# Mutating a nanobody against a protein arginine phosphatase

The target was a low molecular weight protein arginine phosphatase from a Bacillota bacterium. Its site combined helix, strand and loop residues, with aromatic side chains lying among polar and charged ones.

Target sequence: MRKILMVCTGNTCRSAMAAALFKKYAAERQIEVMVDSAGLHAFGSEPASPQAQTVMQEHGIDLSGHRSKQVDFDLLDQYDLILTMTQDHKRYILNLRPDLANKVFLIKEFAYQERQETNPLNEKMNKADSDVSDPFGQSVAVYHRTATELLQAIEAILDAWQ

Starting nanobody (VHH) sequence: QVQLVESGGGLVQPRGSLRLSCAASGFTLWPISMSWYRQAPGKEREMVSTIRSGGKRINYSDSVKGRFTISRDNAKNTVYLHMNSLKPEDTAVYYCNAKSFGLNPWGQGTQVTVSS

Structure prediction before any mutation:
């Protein structure tokens, strides 16, 4: 069974929602994966933000059991794929573990490349659009937009894996 | 070191068959869509076939559909292109590409020549 890690800063917003959405929609497609999440600067054992819990409930997902955890860089080898929310997250991981360059990707860029069925020349995603917006400290409406952004990327990835 | 190595090319008569291999090293193919491209002398590089990571979603260009078969073996970290009913028009250098991988790697290519 393939193991996937979603990474953001605090593991209470973006990566918590990304893991939950990925798990749900992979199961609906009968794609067997193990999805985990962690943060680069997590306090540990924090619940997902109330706004993330609210938005996930709208997707039929109970996120109340989520507890944040710090990325353990020595244990990253157990994952087959590591998906980060921003380019800075990716750079941070690869500065400490450059040997993992072949399995650490920015989620929106990874999804963009999987969406490209016929483009032979490796057309790149616009850099300004490649990060998942950070909703921290903002309204439920902002979290909803972040979740929509994540779901669009996740659906493209899962469709490629069918 | 990330590498893609194509092999299996050669000189073949019309209506003959060849199997091309693309061996990946330094990374795992599993999460990544893979493609074969070809470039004939004086022509632009063109897509031949694409296979998604699950191995079930496959696209072929119209010029090869029904004659070529792409496959992947994740255990061997290799992608194949089985070419049947070869025509002189199939003469080209064939390249493997790991499009979804962030390094945008191209293989060195393998020459296929279909003599008349």
């Amino acid at each position: 069974m393939r193991k996937i890690l979603m990474v953001c800063t605090g593991n209470t917003c973006r990566s918590a929602m990304a893991a939950a959405l990925f798990k749900k929609y992979a199961a609906e497609r009968q794609i067997e994966v193990m999805v985990d999440s962690a943060g680069l600067h997590a306090f540990g054992s924090e619940p997902a933000s109330p706004q993330a819990q609210t938005v996930m409930q709208e997707h039929g997902i109970d996120l109340s059991g989520h507890r944040s955890k710090q990325v353990d860089f020595d244990l990253l080898d157990q994952y087959d794929l590591i998906l980060t929310m921003t380019q800075d997250h990716k750079r941070y991981i690869l500065n400490l573990r450059p040997d993992l360059a072949n399995k650490v990707f920015l989620i929106k860029e990874f999804a963009y490349q999987e969406r490209q069925e016929t483009n032979p020349l490796n057309e790149k995603m616009n850099k300004a659009d490649s990060d998942v917006s950070d909703p921290f400290g903002q309204s439920v409406a902002v979290y909803h937009r972040t979740a929509t952004e994540l779901l669009q990327a996740i659906e493209a990835i899962l469709d490629a894996w069918q | 070191q990330v590498q893609l190595v194509e092999s299996g090319g050669g000189l073949v008569q019309p209506r003959g068959s060849l199997r091309l291999s693309c061996a990946a090293s330094g990374f795992t193919l599993w999460p990544i869509s893979m493609s074969w491209y070809r470039q004939a002398p004086g022509k632009e590089r063109e897509m031949v076939s694409t296979i998604r990571s699950g191995g079930k979603r496959i696209n072929y260009s119209d010029s090869v559909k029904g004659r070529f078969t792409i496959s992947r073996d994740n255990a061997k970290n290799t992608v194949y292109l089985h070419m049947n009913s070869l025509k002189p028009e199939d003469t080209a250098v064939y390249y493997c590409n790991a499009k979804s991988f962030g390094l945008n790697p191209w293989g060195q290519g393998t020459q296929v020549t279909v003599s008349s």

All structures and effects described here were predicted, and none came from a binding measurement. Residues are numbered sequentially along each chain, without an antibody numbering scheme.

The starting design used all three binding loops, or CDRs. CDR1 reached target R2, D80, N102, E114 and W161. CDR2 met target E114, E117 and the chain's end, D159 to Q162, while CDR3 touched target A101, N102, F105, E114 and Q116. Each mutant was made from, and compared with, the best design so far, called the current lead.

## 1. P31→M and F101→M

Combining P31→M in CDR1 with F101→M in CDR3 was predicted to be deleterious. Binder P31 had grazed target L81, F110, E114 and W161, while binder F101 had rested against target A101, N102 and F105. The mutant could not be placed reliably on the target. Exchanging rings for flexible chains may have cost both loop rigidity and packing, but the two effects could not be separated. The starting design remained the current lead.

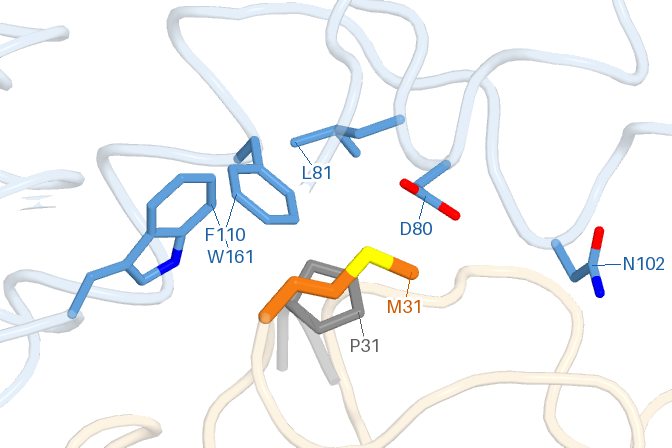
P31→M is shown near target L81, F110 and W161, with the old side chain gray, the new one orange and target residues blue. These views use one predicted model apiece and draw its polar contacts as dashes; the text goes by what most predictions agree on, which may be fewer bonds.

## 2. S33→Y and S53→R

The mutant carrying S33→Y in CDR1 and S53→R in CDR2 was a poorer predicted binder and was set aside. Binder S33 had hydrogen-bonded to target E114 through both backbone and side chain, and binder S53 to target W161. No dependable binding geometry emerged afterward. Larger side chains might not have fitted where the serines made short polar links, although either mutation could have been responsible.

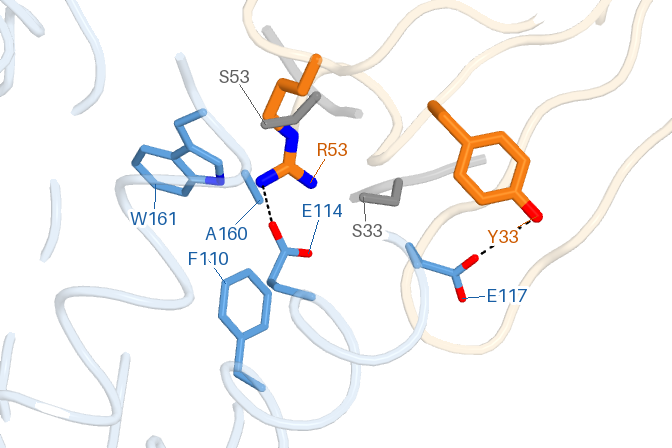
S53→R and S33→Y are shown with target F110, E114, E117, A160 and W161.

## 3. S33→K and G54→L

S33→K in CDR1, paired with G54→L in CDR2, was predicted to be deleterious, so neither was kept. Lysine replaced the hydroxyl that had bonded to target E114, and leucine added bulk where glycine had only brushed target A160 and W161. A positive charge near a glutamate can look attractive, but a salt bridge also needs suitable geometry. The mutant's placement was too uncertain to reveal a cause.

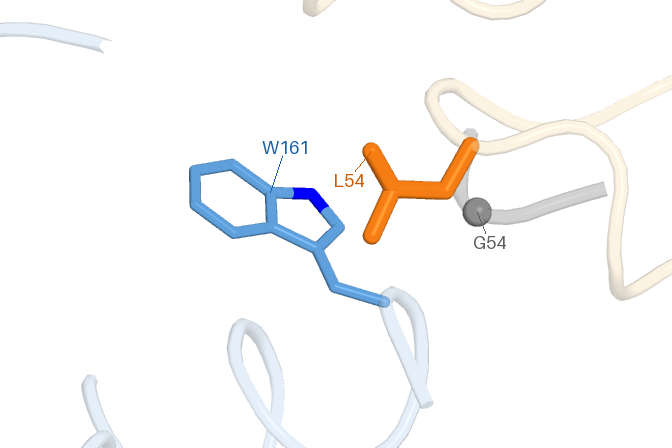
G54→L is shown beside target W161.

## 4. W30→F and K99→N

Together, W30→F in CDR1 and K99→N in CDR3 gave a far better predicted binder, which became the current lead. Binder F30 packed against target R2, D80 and W161, as the tryptophan had. Binder K99 had lain against target Q116 and bonded to its backbone, whereas N99 rested on target P120.

The whole nanobody also shifted. A backbone hydrogen bond to target N102 passed from binder G26 to T28, and binder P31 gained packing with target K103 and F105. Binder S33 lost its backbone bond to target E114, and binder R52 left target A160. The smaller side chains may have let the loops settle more snugly, but neither mutation could be credited alone.

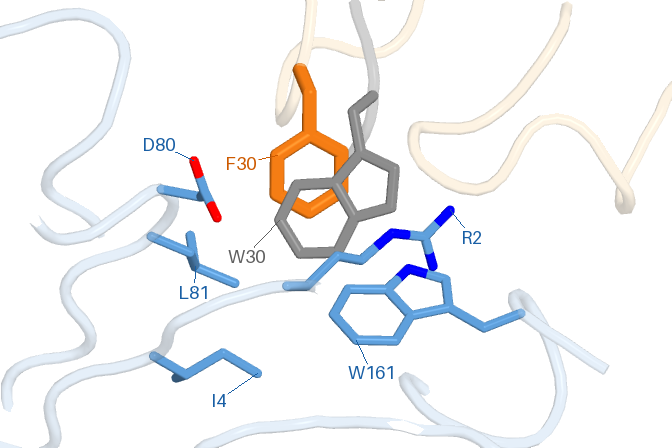
W30→F is shown among target R2, I4, D80, L81 and W161.

## 5. S33→Y

On its own, S33→Y in CDR1 was predicted to be deleterious. The serine's hydrogen bond to target E114 gave way to tyrosine packing against target Q113. In this setting the ring apparently did not repay the lost polar contact, and serine was retained.

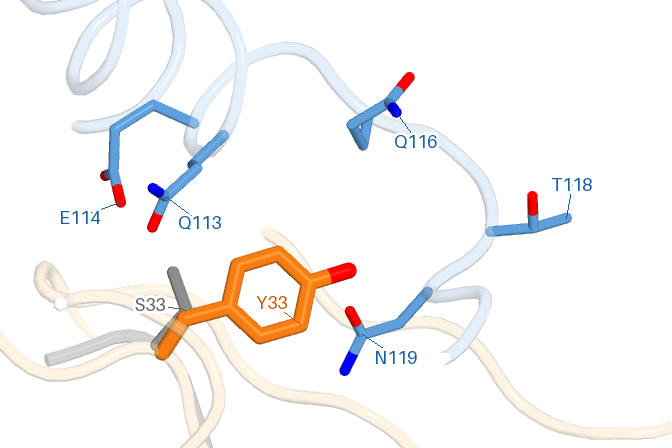
S33→Y is shown with target Q113, E114, Q116, T118 and N119.

## 6. F30→E and N104→R

Introducing F30→E in CDR1 and N104→R in CDR3 produced a far poorer predicted binder, leaving the current lead unchanged. Binder F30 had sat against target R2, D80 and W161, whereas binder N104 had only skimmed target L121. The mutant had no credible docked arrangement. Loss of the well-packed ring seemed the likelier cause, though this pair alone could not establish that.

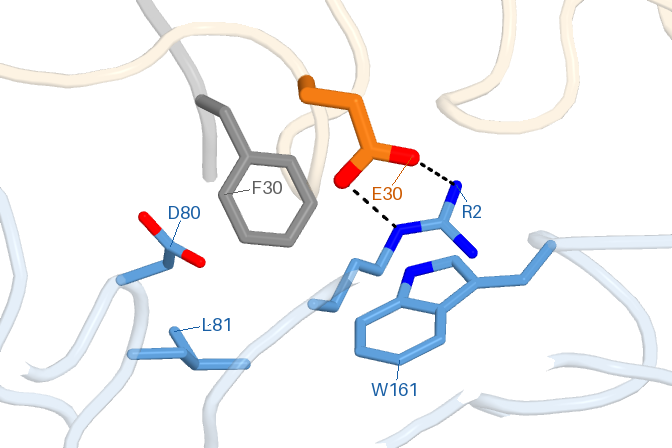
F30→E is shown with target R2, D80, L81 and W161.

## 7. S35→V and S100→Y

The pairing of S35→V in CDR1 with S100→Y in CDR3 was predicted to be deleterious and was dropped. Binder S35 had lacked a stable contact, and valine only just reached target P120. Binder Y100 kept the serine's packing with target Q113 and added target F105, but binder P31 lost its packing with target L81. Extra bulk in one place may therefore have disturbed the fit in another.

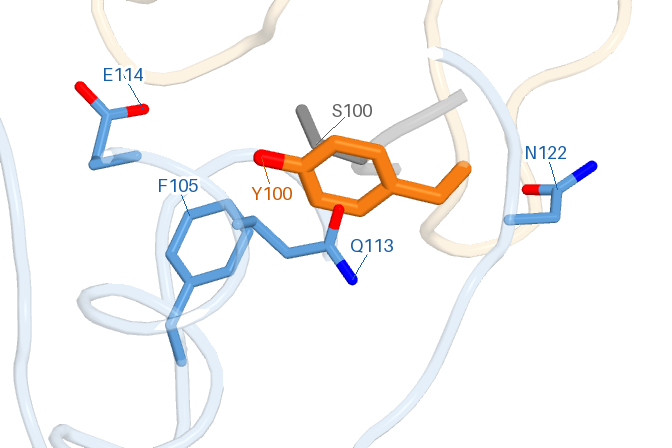
S100→Y is shown near target F105, Q113, E114 and N122.

## 8. T28→V and G54→L

The mutations T28→V in CDR1 and G54→L in CDR2 were predicted to be beneficial together, and both entered the current lead. Binder V28 preserved the bond to target N102, which used the binder's backbone and needed no threonine hydroxyl. Binder G54 had made glancing contact with target R2, E114 and W161, whereas leucine packed against W161. Binder P31 also gained a backbone hydrogen bond to target Q113, and binder S33 packed against that glutamine.

Leucine's nonpolar chain suits the broad face of a tryptophan, which offered a plausible explanation. However, G54→L was never tested alone, and it had also been present in the poorer mutant 3.

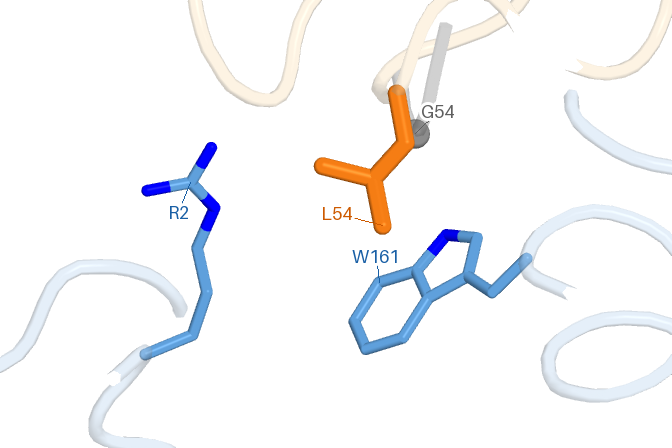
G54→L is shown with target R2 and W161.

## 9. F30→M and F101→L

With F30→M in CDR1 and F101→L in CDR3, the nanobody was a much poorer predicted binder. Binder F30 had contacted target R2, D80 and W161, and binder F101 had contacted target A101 and N102. The mutant's position on the target could not be settled. Both replacements were hydrophobic, suggesting that aromatic shape mattered at one or both positions. Both phenylalanines were retained.

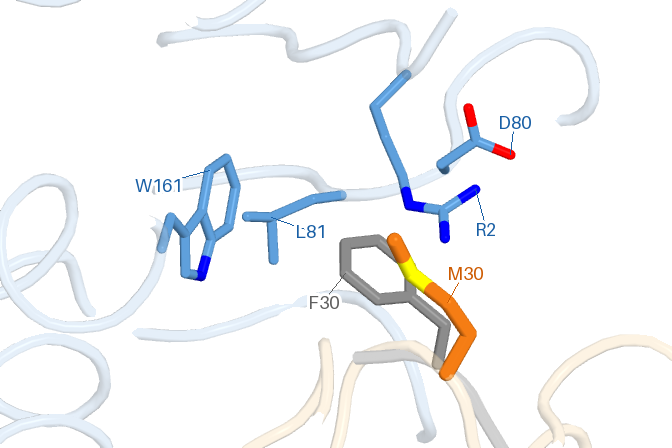
F30→M is shown laid onto the earlier design's pose, with target R2, D80, L81 and W161.

## 10. G102→N

The single CDR3 mutation G102→N was predicted to be beneficial and was carried into the current lead. The glycine had made no lasting contact. Asparagine hydrogen-bonded to target K90 and the backbones of target A101 and V104, and also packed against A101. An amide can both donate and accept hydrogen bonds, which probably suited this mixture of lysine and backbone groups.

Its neighbors rearranged as well. Binder F101 moved from target A101 and N102 to target F105 and E109, binder L103 settled against target A101, and binder S100 lost a hydrogen bond to target Q113.

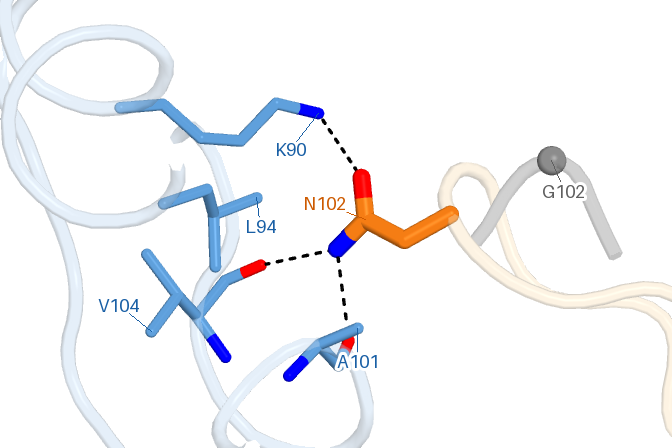
G102→N is shown among target K90, L94, A101 and V104.

## 11. I32→A and S33→Y

The adjacent CDR1 mutations I32→A and S33→Y were predicted to be roughly neutral and were not adopted. Binder I32 had packed against target N102, whereas alanine only grazed target Q113. Binder Y33 kept the serine's contact with Q113 and extended along the target loop from Q116 to P120, packing and bonding to its backbone.

Binder T50, K56 and N97 gained contacts with target E117, W161 and N119, respectively, but binder R52 and R57 lost their bonds to the backbones of target Q113 and E114. Gains and losses seemingly cancelled. Unlike in mutant 5, tyrosine here displaced no serine bond to target E114, which may have made it easier to tolerate.

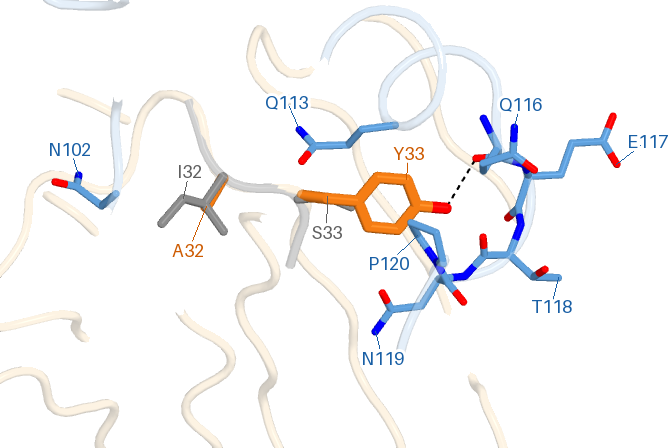
S33→Y and I32→A are shown with target N102, Q113 and Q116 through P120.

## 12. N99→W and N102→D

In CDR3, N99→W with N102→D yielded a poorer predicted binder, and the current lead stood. Binder N99 had by now only brushed target P120 and L121, while tryptophan spread over target Q113, Q116, T118, N119 and P120. Binder D102, however, lost the asparagine's hydrogen bonds and scarcely reached target L94 and A101. Binder T50, K56 and N97 gained contacts, while binder P31, S33 and R52 lost contacts with target Q113.

Aspartate's charged side chain cannot donate hydrogen bonds to backbone carbonyls, which may explain the result, although the tryptophan could also have contributed.

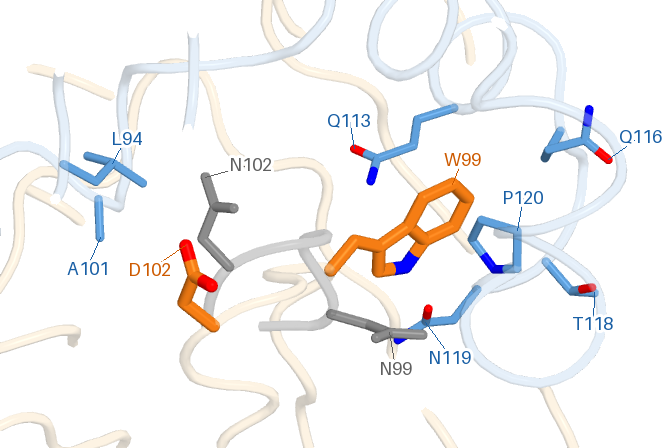
N99→W and N102→D are shown with target L94, A101, Q113, Q116, T118, N119 and P120.

## 13. R57→Q and N99→I

R57→Q in CDR2 plus N99→I in CDR3 was predicted to be deleterious and was not carried forward. Binder Q57 still packed against target A160 and added target Q116, but lacked the arginine's bond to the backbone of target E114. Binder I99 and framework M47 packed against target P120, and binder K56 against target Q162. Meanwhile, binder P31 lost its bond to target Q113, and binder F101 and L103 lost packing with target E109 and A101. The new packing apparently did not compensate.

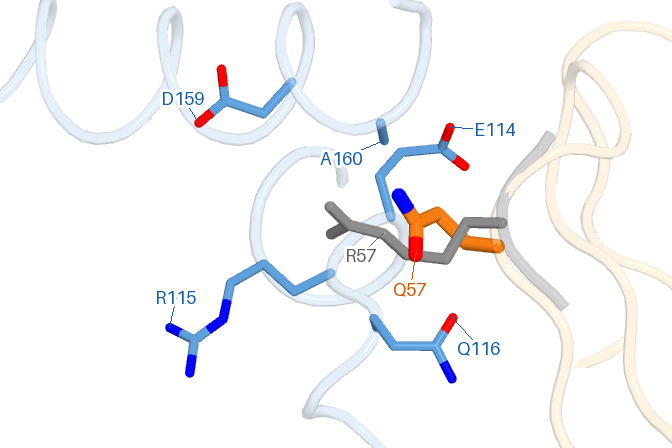
R57→Q is shown near target E114, R115, Q116, D159 and A160.

## 14. F30→E

Tested alone, F30→E in CDR1 was predicted to be strongly deleterious and was discarded. Without the ring against target R2, D80 and W161, no trustworthy complex emerged. Glutamate might have paired with R2, but it offered little surface to W161 and risked repulsion from D80. This mutation was thus sufficient for a large loss like that of mutant 6.

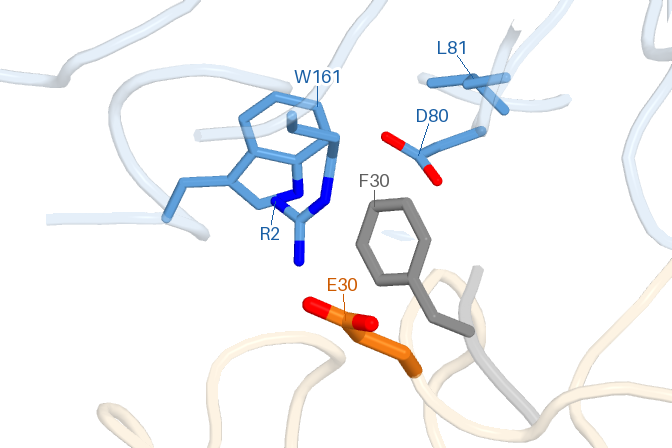
F30→E is shown beside target R2, D80, L81 and W161.

## 15. S53→G

The CDR2 mutation S53→G gave a far poorer predicted binder, so serine stayed. Binder S53 had hydrogen-bonded to target E114 and W161, whereas glycine held no persistent contact. Binder P31 lost contacts with target K103 and Q113, and binder S33 left Q113, although binder N99 gained a backbone bond there. The serine probably helped to seat CDR1 as well as CDR2, and glycine's flexibility may have added to the cost.

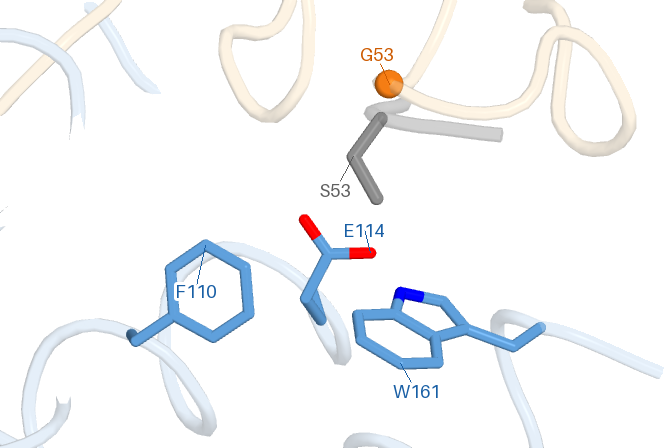
S53→G is shown with target F110, E114 and W161.

## The final design and what the target favored

Mutant 10 was the best design overall and a far better predicted binder than the start, with a confidently modelled interface. It carried T28→V, W30→F, G54→L, K99→N and G102→N.

Final sequence: QVQLVESGGGLVQPRGSLRLSCAASGFVLFPISMSWYRQAPGKEREMVSTIRSLGKRINYSDSVKGRFTISRDNAKNTVYLHMNSLKPEDTAVYYCNANSFNLNPWGQGTQVTVSS

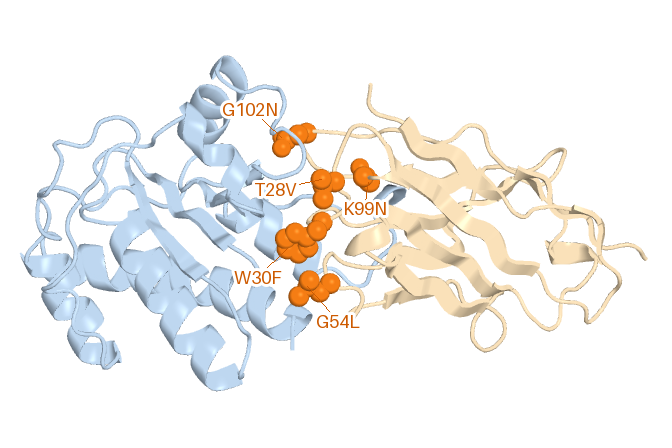
The final complex is shown with the target pale blue, the binder pale orange and the side chains that differ from the start as orange spheres.

The predictions most clearly favored an aromatic ring at binder position 30 against target R2, D80 and W161, a serine at binder position 53 bridging target E114 and W161, and a neutral amide at binder position 102 bonding to target K90 and nearby backbone. Each was supported by a single mutation. Paired mutations gave less direct support for the binder's rigid P31, nonpolar L54, backbone-bonding R57, compact N99 and aromatic F101.

The predictions argued against placing an acid at binder position 30 or removing the side chain at 53, and less certainly against an acid at 102. Large aromatics at binder positions 33, 99 and 100 added packing, yet no mutant carrying them improved predicted binding. The favored designs added contacts where glycines had left room, while preserving the ring and the serine hydrogen bonds around target W161.